# A nanobody against a Sulfobacillus acyl dehydratase

The nanobody covered a patch of strands and neighbouring loops on an acyl dehydratase from Sulfobacillus, where hydrophobic side chains lay among polar and charged ones. All structures and binding effects described here were computed, and none was measured.

Target sequence: MFDRNFESFNVGDTYISSSRTIRPEDIDIFAEWSGDHYPLHTDETYAKSTRYGERILHGLGTLSISFGLIPLKAPEVIALYGLDHVRFLRPVTIGMAIHVRLVCTNLRHHEQGGIVQVHMTTEDHDGNPLMSAEITMLMRRQS

Starting nanobody: QVQLQESGGGLVQAGGSLRLSCAASGNTVSLYNYGWYRQAPGKEREFVAAILIGDITVYADSVKGRFTISRDNAKNTVYLQMNSLKPEDTAVYYCASGVWRYWGQGTQVTVSS

Predicted complex (target, then binder):
Amino acid sequence: MFDRNFESFNVGDTYISSSRTIRPEDIDIFAEWSGDHYPLHTDETYAKSTRYGERILHGLGTLSISFGLIPLKAPEVIALYGLDHVRFLRPVTIGMAIHVRLVCTNLRHHEQGGIVQVHMTTEDHDGNPLMSAEITMLMRRQS
Amino acid sequence: QVQLQESGGGLVQAGGSLRLSCAASGNTVSLYNYGWYRQAPGKEREFVAAILIGDITVYADSVKGRFTISRDNAKNTVYLQMNSLKPEDTAVYYCASGVWRYWGQGTQVTVSS
């Protein structure tokens, strides 16, 4: 999706990523790196006692992995400009295969490039939404 | 399994209006992404409008201000209100879901001059 210049985008353009399966290590790495050791993610005994019944990936871990499924190409990407309306819709569990679907929602000029806005839906193998977000990217313009 | 059934197409004079319906089964319309595409004879299928998770609506430039996408959660139905119709709006209109895993069979819209 973000592997081409601003002028190549059209509203309604779509992208579907490859799949990634969530491993226990993904949760443990995110907890250690972020410092978020809330027991729902890190303590099997506690998590088993909850409505979820098992450890689940951090919502922000799902967001981070989801963004990593989107192709970015230097020097076309100048910056991640913003995230809006992030919603965590369903729990993400160990062994779940996830992928993202993008729709280009808006295009506008900016002094430093072109703004490309996309709606991201992360979904499981069966197409059930796990999270959604609006991503704003600052992309290189031709010339 | 998700199934989509379009209705409301037909023949209308230029300047007229039509409302297309997309009845969904297997998915709740408030929790999934929905869109409309159209295909004229000899042309590629083109994006018309979408209503996305979070009630975000998107329109192709060619229909902006004339078409409105909406949903009725009680009827589990997505609508496309088409006003100020032009002959170039003549096409088969398709409902889609899941960006864009599922597709309906289409409904013909014909706009006479």

Residues are numbered sequentially along each chain, without an antibody numbering scheme. The binder's CDR2 loop lay against target Val103, Thr105 and His119 and reached Leu89, while CDR3 met target Thr14, Arg101 and Glu123. Both chains had an Arg101.

Each candidate was made from the reference, the best design so far, and compared with it. Mutations always refer to the binder.

## Candidate 1: L31Q

Binder Leu31, in CDR1, only grazed target Pro129. Replacing it with glutamine was predicted to stabilize the complex, and this candidate became the reference. Gln31 brushed target Arg90 and Pro129. A polar amide may have suited this marginal position better than a hydrocarbon, but such faint contacts did not explain the gain.

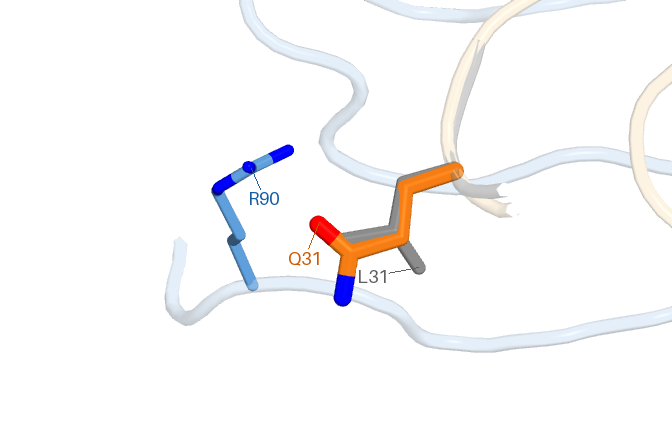
L31Q near target Arg90, with the old side chain gray, the new one orange and the target's residues blue. In every panel, a dashed line is a polar contact in that particular model; the description keeps to bonds found in a majority of the models.

## Candidate 2: N33D and L52F

Binder Asn33, in CDR1, hydrogen-bonded to target Thr121, and Leu52, in CDR2, rested against target Val103 and His119. With aspartate and phenylalanine in their places, the candidate ranked worse and was dropped.

Asp33 kept its bond and added one to target His119, while Phe52 extended to target Thr105. However, binder Ile53 lost its backbone hydrogen bond with His119 and its contact with target Pro129. The larger ring may have displaced CDR2, though neither mutation was tested alone.

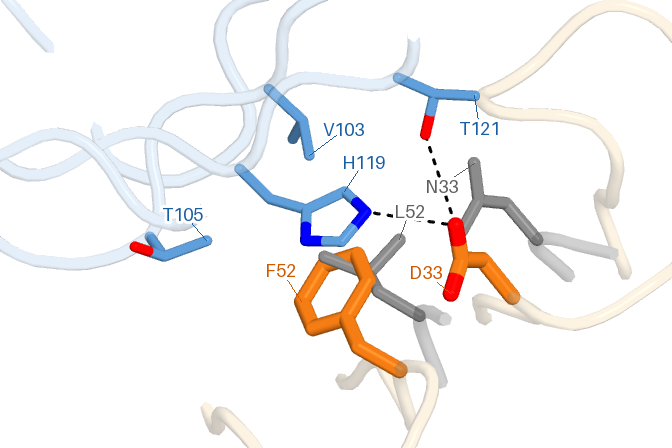
N33D and L52F with target Val103, Thr105, His119 and Thr121.

## Candidate 3: L52V

Here valine replaced binder Leu52, which bridged target Val103 and His119. The predicted effect was strongly negative, and leucine stayed. Val52 touched His119 but no longer reached Val103, and binder Ile53 again lost its backbone bond. Leucine probably had the length to cover both residues without shifting the loop.

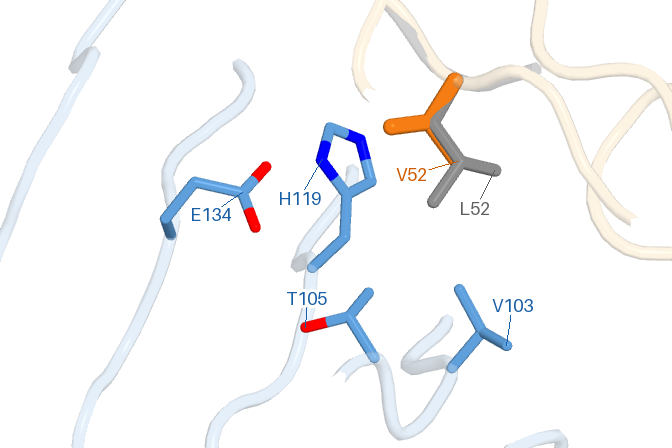
L52V with target Val103, Thr105, His119 and Glu134.

## Candidate 4: I53V and R101K

Binder Ile53, in CDR2, sat against target Leu89, Pro129 and Ser132. Binder Arg101, in CDR3, formed a salt bridge with target Glu123 despite the like charge of target Arg101 nearby. Shortening them to valine and lysine was predicted to destabilize the complex greatly, so neither mutation was kept.

Val53 retained the backbone bond with target His119 but lost Leu89 and Pro129. Lys101 carried the same charge as arginine yet made no salt bridge. Either loss could have mattered.

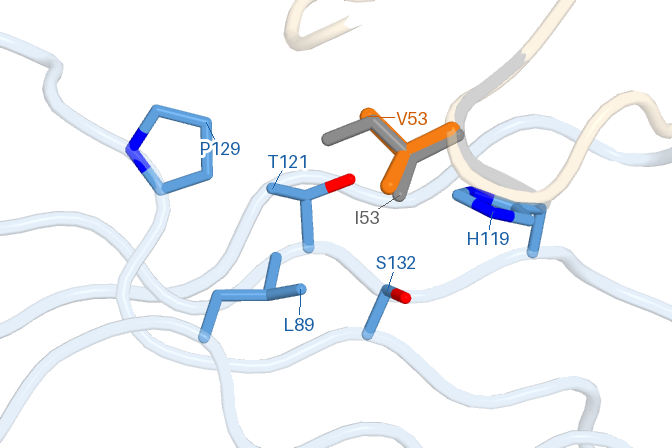
I53V with target Leu89, His119, Pro129 and Ser132.

## Candidate 5: I53F and Y59F

Phenylalanine replaced two CDR2 residues: Ile53, nestled by target Leu89, Pro129 and Ser132, and Tyr59, which skimmed target Val11. This candidate ranked far worse and was discarded. It could not be placed reliably on the target, so its contacts were unknown. A rigid ring may have fitted poorly at position 53, but the lost hydroxyl at 59 could also have contributed.

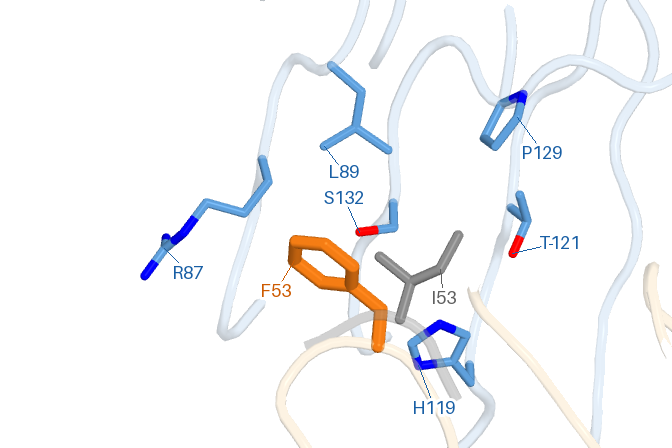
I53F with target Leu89, His119, Pro129 and Ser132.

## Candidate 6: V99Y

Binder Val99, in CDR3, fitted against target Thr14, Arg101 and Val103 and made a backbone hydrogen bond with that arginine. With tyrosine there, the nanobody was predicted to bind much more weakly, and the reference stood. No dependable binding arrangement emerged. The ring was probably too large for a site where the two chains approached so closely.

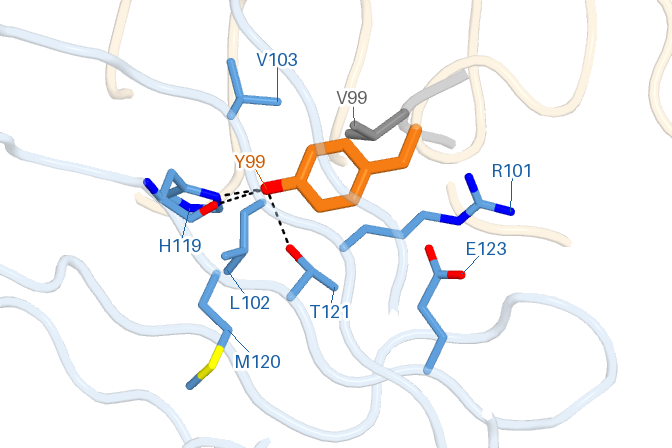
V99Y with target Arg101, Val103, Thr121 and Glu123.

## Candidate 7: V58Y

Tyrosine was next placed at binder Val58, a CDR2 residue in contact with target Thr105. The predicted effect was large and negative, so the mutation was set aside. The nanobody's position became uncertain, suggesting that there was little room for a ring against this strand.

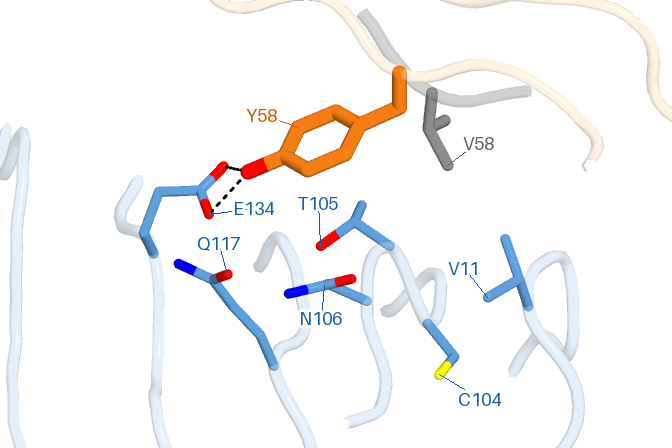
V58Y with target Val11, Thr105, Asn106 and Glu134.

## Candidate 8: R101F and Y102F

In CDR3, binder Arg101 paired with target Glu123, and Tyr102 lightly touched target Asp126. Both became phenylalanine. The candidate ranked far below the reference and went no further.

Phe101 merely grazed target Arg101, and Phe102 held no lasting contact. Removing the repulsion between the arginines apparently did not repay the lost salt bridge, although the second mutation's share was unknown.

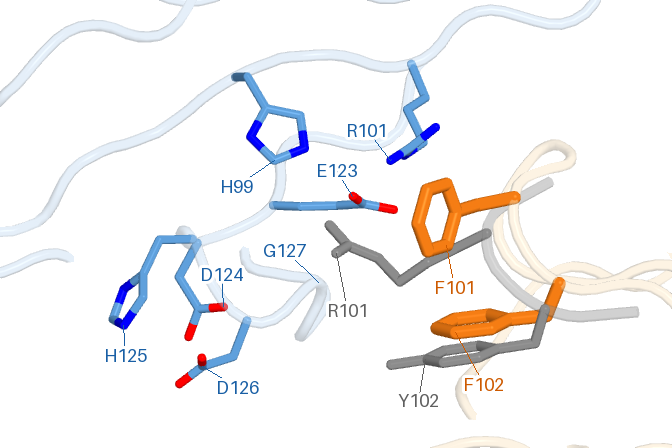
R101F and Y102F with target Arg101, Glu123 and Asp126.

## Candidate 9: G98D and V99Q

Binder Gly98 and Val99 both made backbone hydrogen bonds with target Arg101, and the valine also touched target Thr14 and Val103. Substituting aspartate and glutamine was predicted to destabilize the complex severely, and both were rejected.

The model gave no trustworthy placement. Aspartate might have attracted the arginine, but any side chain at 98 could have disturbed the close backbone approach, and glutamine also removed a compact hydrophobic contact.

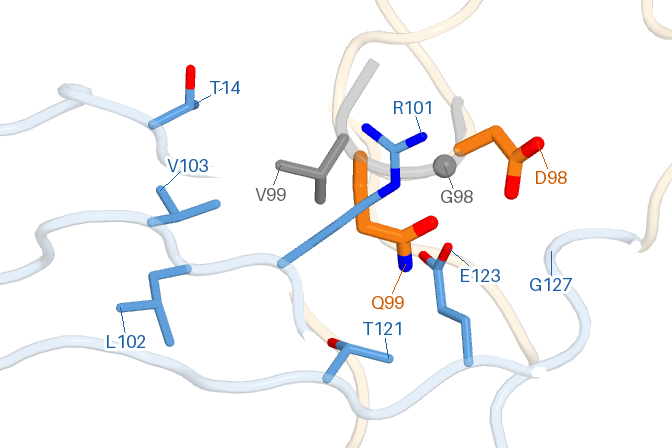
G98D and V99Q with target Thr14, Arg101, Val103 and Glu123.

## Candidate 10: Y32T and V58A

Binder Tyr32, in CDR1, hydrogen-bonded to target Asn128 and leaned on Pro129, while binder Val58 met target Thr105. With threonine and alanine, the nanobody was predicted to bind more tightly. This candidate, which also carried L31Q, became the reference.

Thr32 had no persistent target contact, Ala58 still touched Thr105, and binder Arg101 gained a hydrogen bond to target His99. Smaller side chains may have let the nanobody settle more favorably, but the credit could not be divided between them.

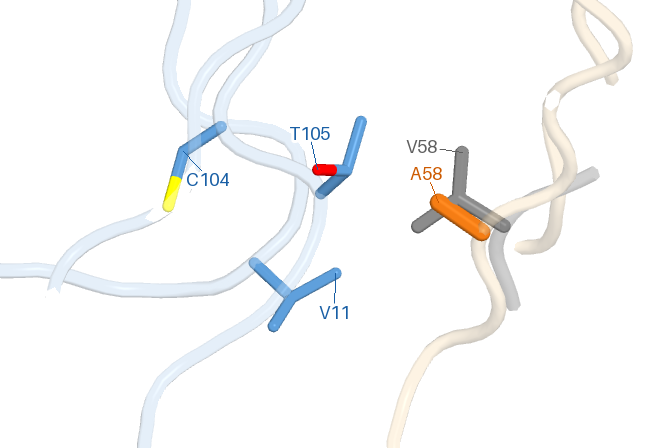
V58A with target Val11, Cys104 and Thr105.

## Candidate 11: I53W

Tryptophan replaced binder Ile53, which touched target Leu89, Pro129 and Ser132 and made a backbone bond with His119. The candidate ranked much worse, so isoleucine remained.

Trp53 reached target Arg87 but gave up Pro129 and the backbone bond. Farther away, binder Ile56 lost target His119, Gly98 lost its bond with target Arg101, and Val99 lost target Thr14. The bulky ring seemed to have levered both loops out of place.

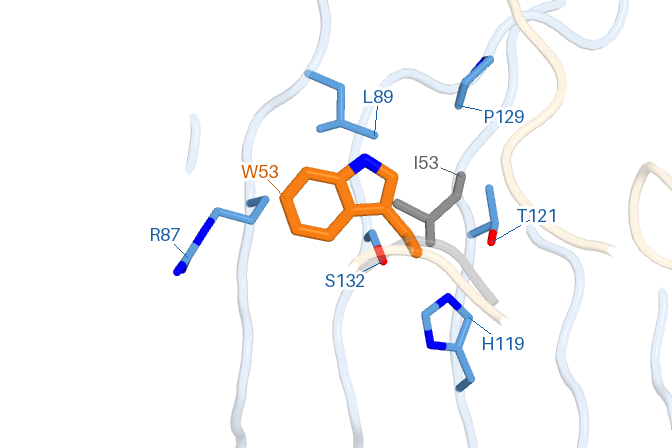
I53W with target Arg87, Leu89, Pro129 and Ser132.

## Candidate 12: A58H and W100L

Binder Ala58 lay against target Thr105, and Trp100, in CDR3, against target Thr14. Changing them to histidine and leucine had a strongly negative predicted effect, leaving the reference unchanged. The binding arrangement was unresolved. Histidine may have crowded position 58, as tyrosine appeared to, but losing the broad tryptophan surface could also have been costly.

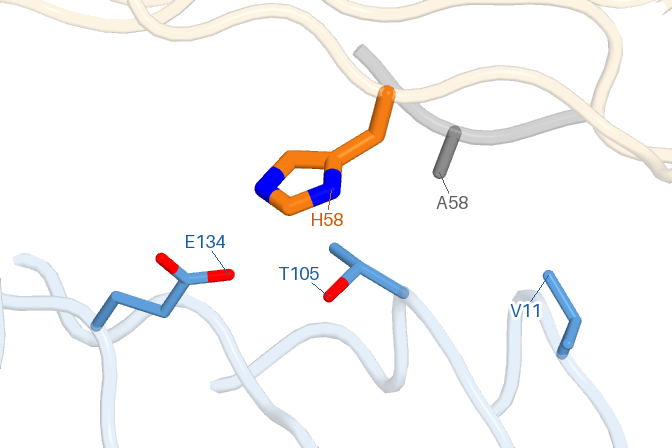
A58H with target Val11, Thr105 and Glu134.

## Candidate 13: L52F and V99A

Binder Leu52 and Val99 shared target Val103, with the leucine also touching His119 and the valine Thr14 and Arg101. The phenylalanine and alanine pair was predicted to bind far more weakly and was not retained.

Phe52 again added target Thr105, while Ala99 kept only target Arg101. Binder Trp100 gained Val103, and binder Tyr37 bonded to the backbone of target Gly12, but the backbone bonds of binder Ile53 and Gly98 disappeared. Extra bulk in one loop apparently could not make up for a gap in the other.

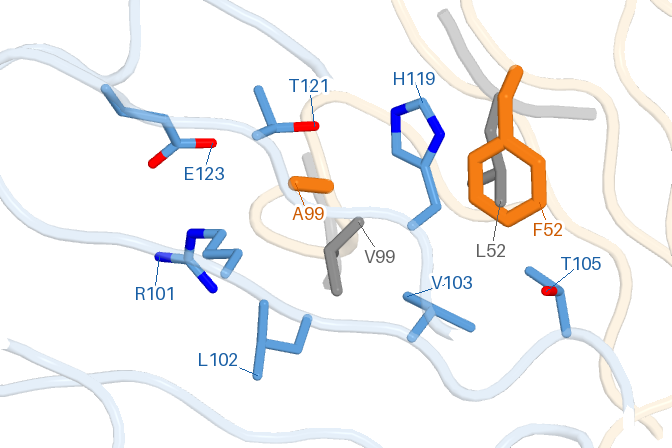
L52F and V99A with target Arg101, Val103, Thr105 and His119.

## Candidate 14: N33V and G98W

Valine replaced binder Asn33, the hydrogen-bond partner of target Thr121, and tryptophan replaced Gly98, whose backbone bonded to target Arg101. Together they were predicted to destabilize the complex markedly, and the reference was kept. No reliable complex was modelled. Valine's side chain could not hydrogen-bond, and tryptophan probably crowded the glycine's position, so either could have been responsible.

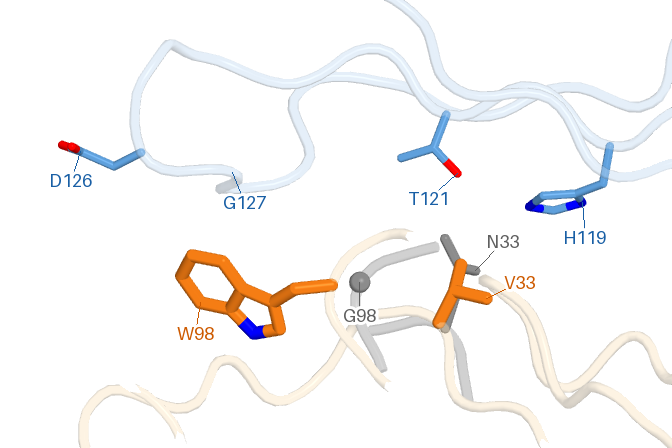
N33V and G98W with target His119, Thr121, Asp126 and Gly127.

## Candidate 15: V99L

Binder Val99, set against target Thr14, Arg101 and Val103, was lengthened to leucine. The candidate ranked worse and was not adopted.

Leu99 kept its backbone bond and traded Thr14 for target Leu102. Binder Ile53 and Gly98 lost their backbone bonds, and Ile56 lost target His119. Even one extra carbon seemed enough to shift the interface, suggesting that shape mattered here as well as hydrophobicity.

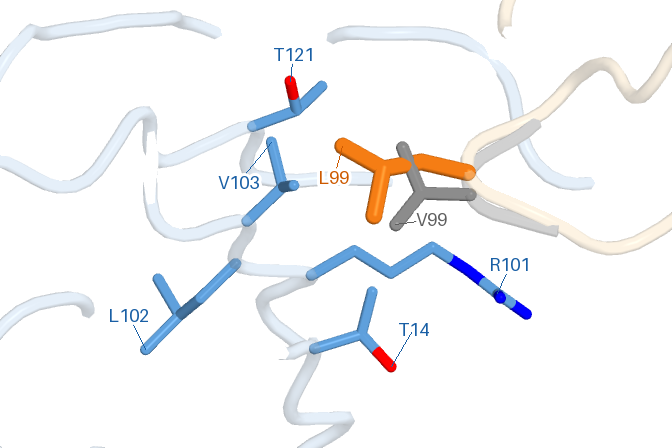
V99L with target Thr14, Arg101, Leu102 and Val103.

## The final design

The best design was candidate 10, carrying L31Q, Y32T and V58A. It ranked far better than the starting nanobody, and its interface was predicted with confidence.

Final sequence: QVQLQESGGGLVQAGGSLRLSCAASGNTVSQTNYGWYRQAPGKEREFVAAILIGDITAYADSVKGRFTISRDNAKNTVYLQMNSLKPEDTAVYYCASGVWRYWGQGTQVTVSS

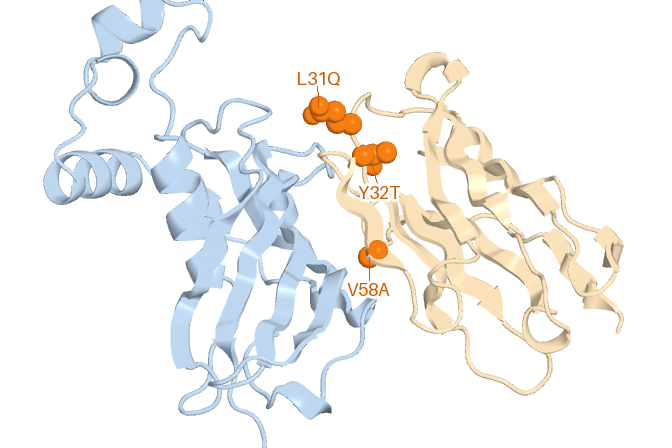
The final complex, with the target pale blue, the binder pale orange and the side chains that differ from the start as orange spheres.

## What the target wanted from a binder

The predictions favored aliphatic side chains of closely matched size at the centre: binder Leu52 across target Val103 and His119, Ile53 against target Leu89, Pro129 and Ser132, and Val99 against target Thr14, Arg101 and Val103. Every candidate that altered one of these ranked worse. Binder Phe47 added contact with target Val11 and Gly12, Ile56 with target His85, His119 and Glu134, and Trp100 with target Thr14.

The favored polar contacts were the backbone bonds of binder Ile53 with target His119 and of Gly98 and Val99 with target Arg101. Binder Asn33 also bonded to target Thr121, and binder Arg101 to target Glu123 and His99. The case for keeping Asn33, Gly98, Trp100 and Arg101 rested on paired mutations and was less certain.

At the binder's edges, the predictions favored polar Gln31 and the small pair Thr32 and Ala58. They disfavored rings at positions 52, 53, 58, 98 and 99, shortening the central side chains, and new contacts gained at the expense of the backbone hydrogen bonds.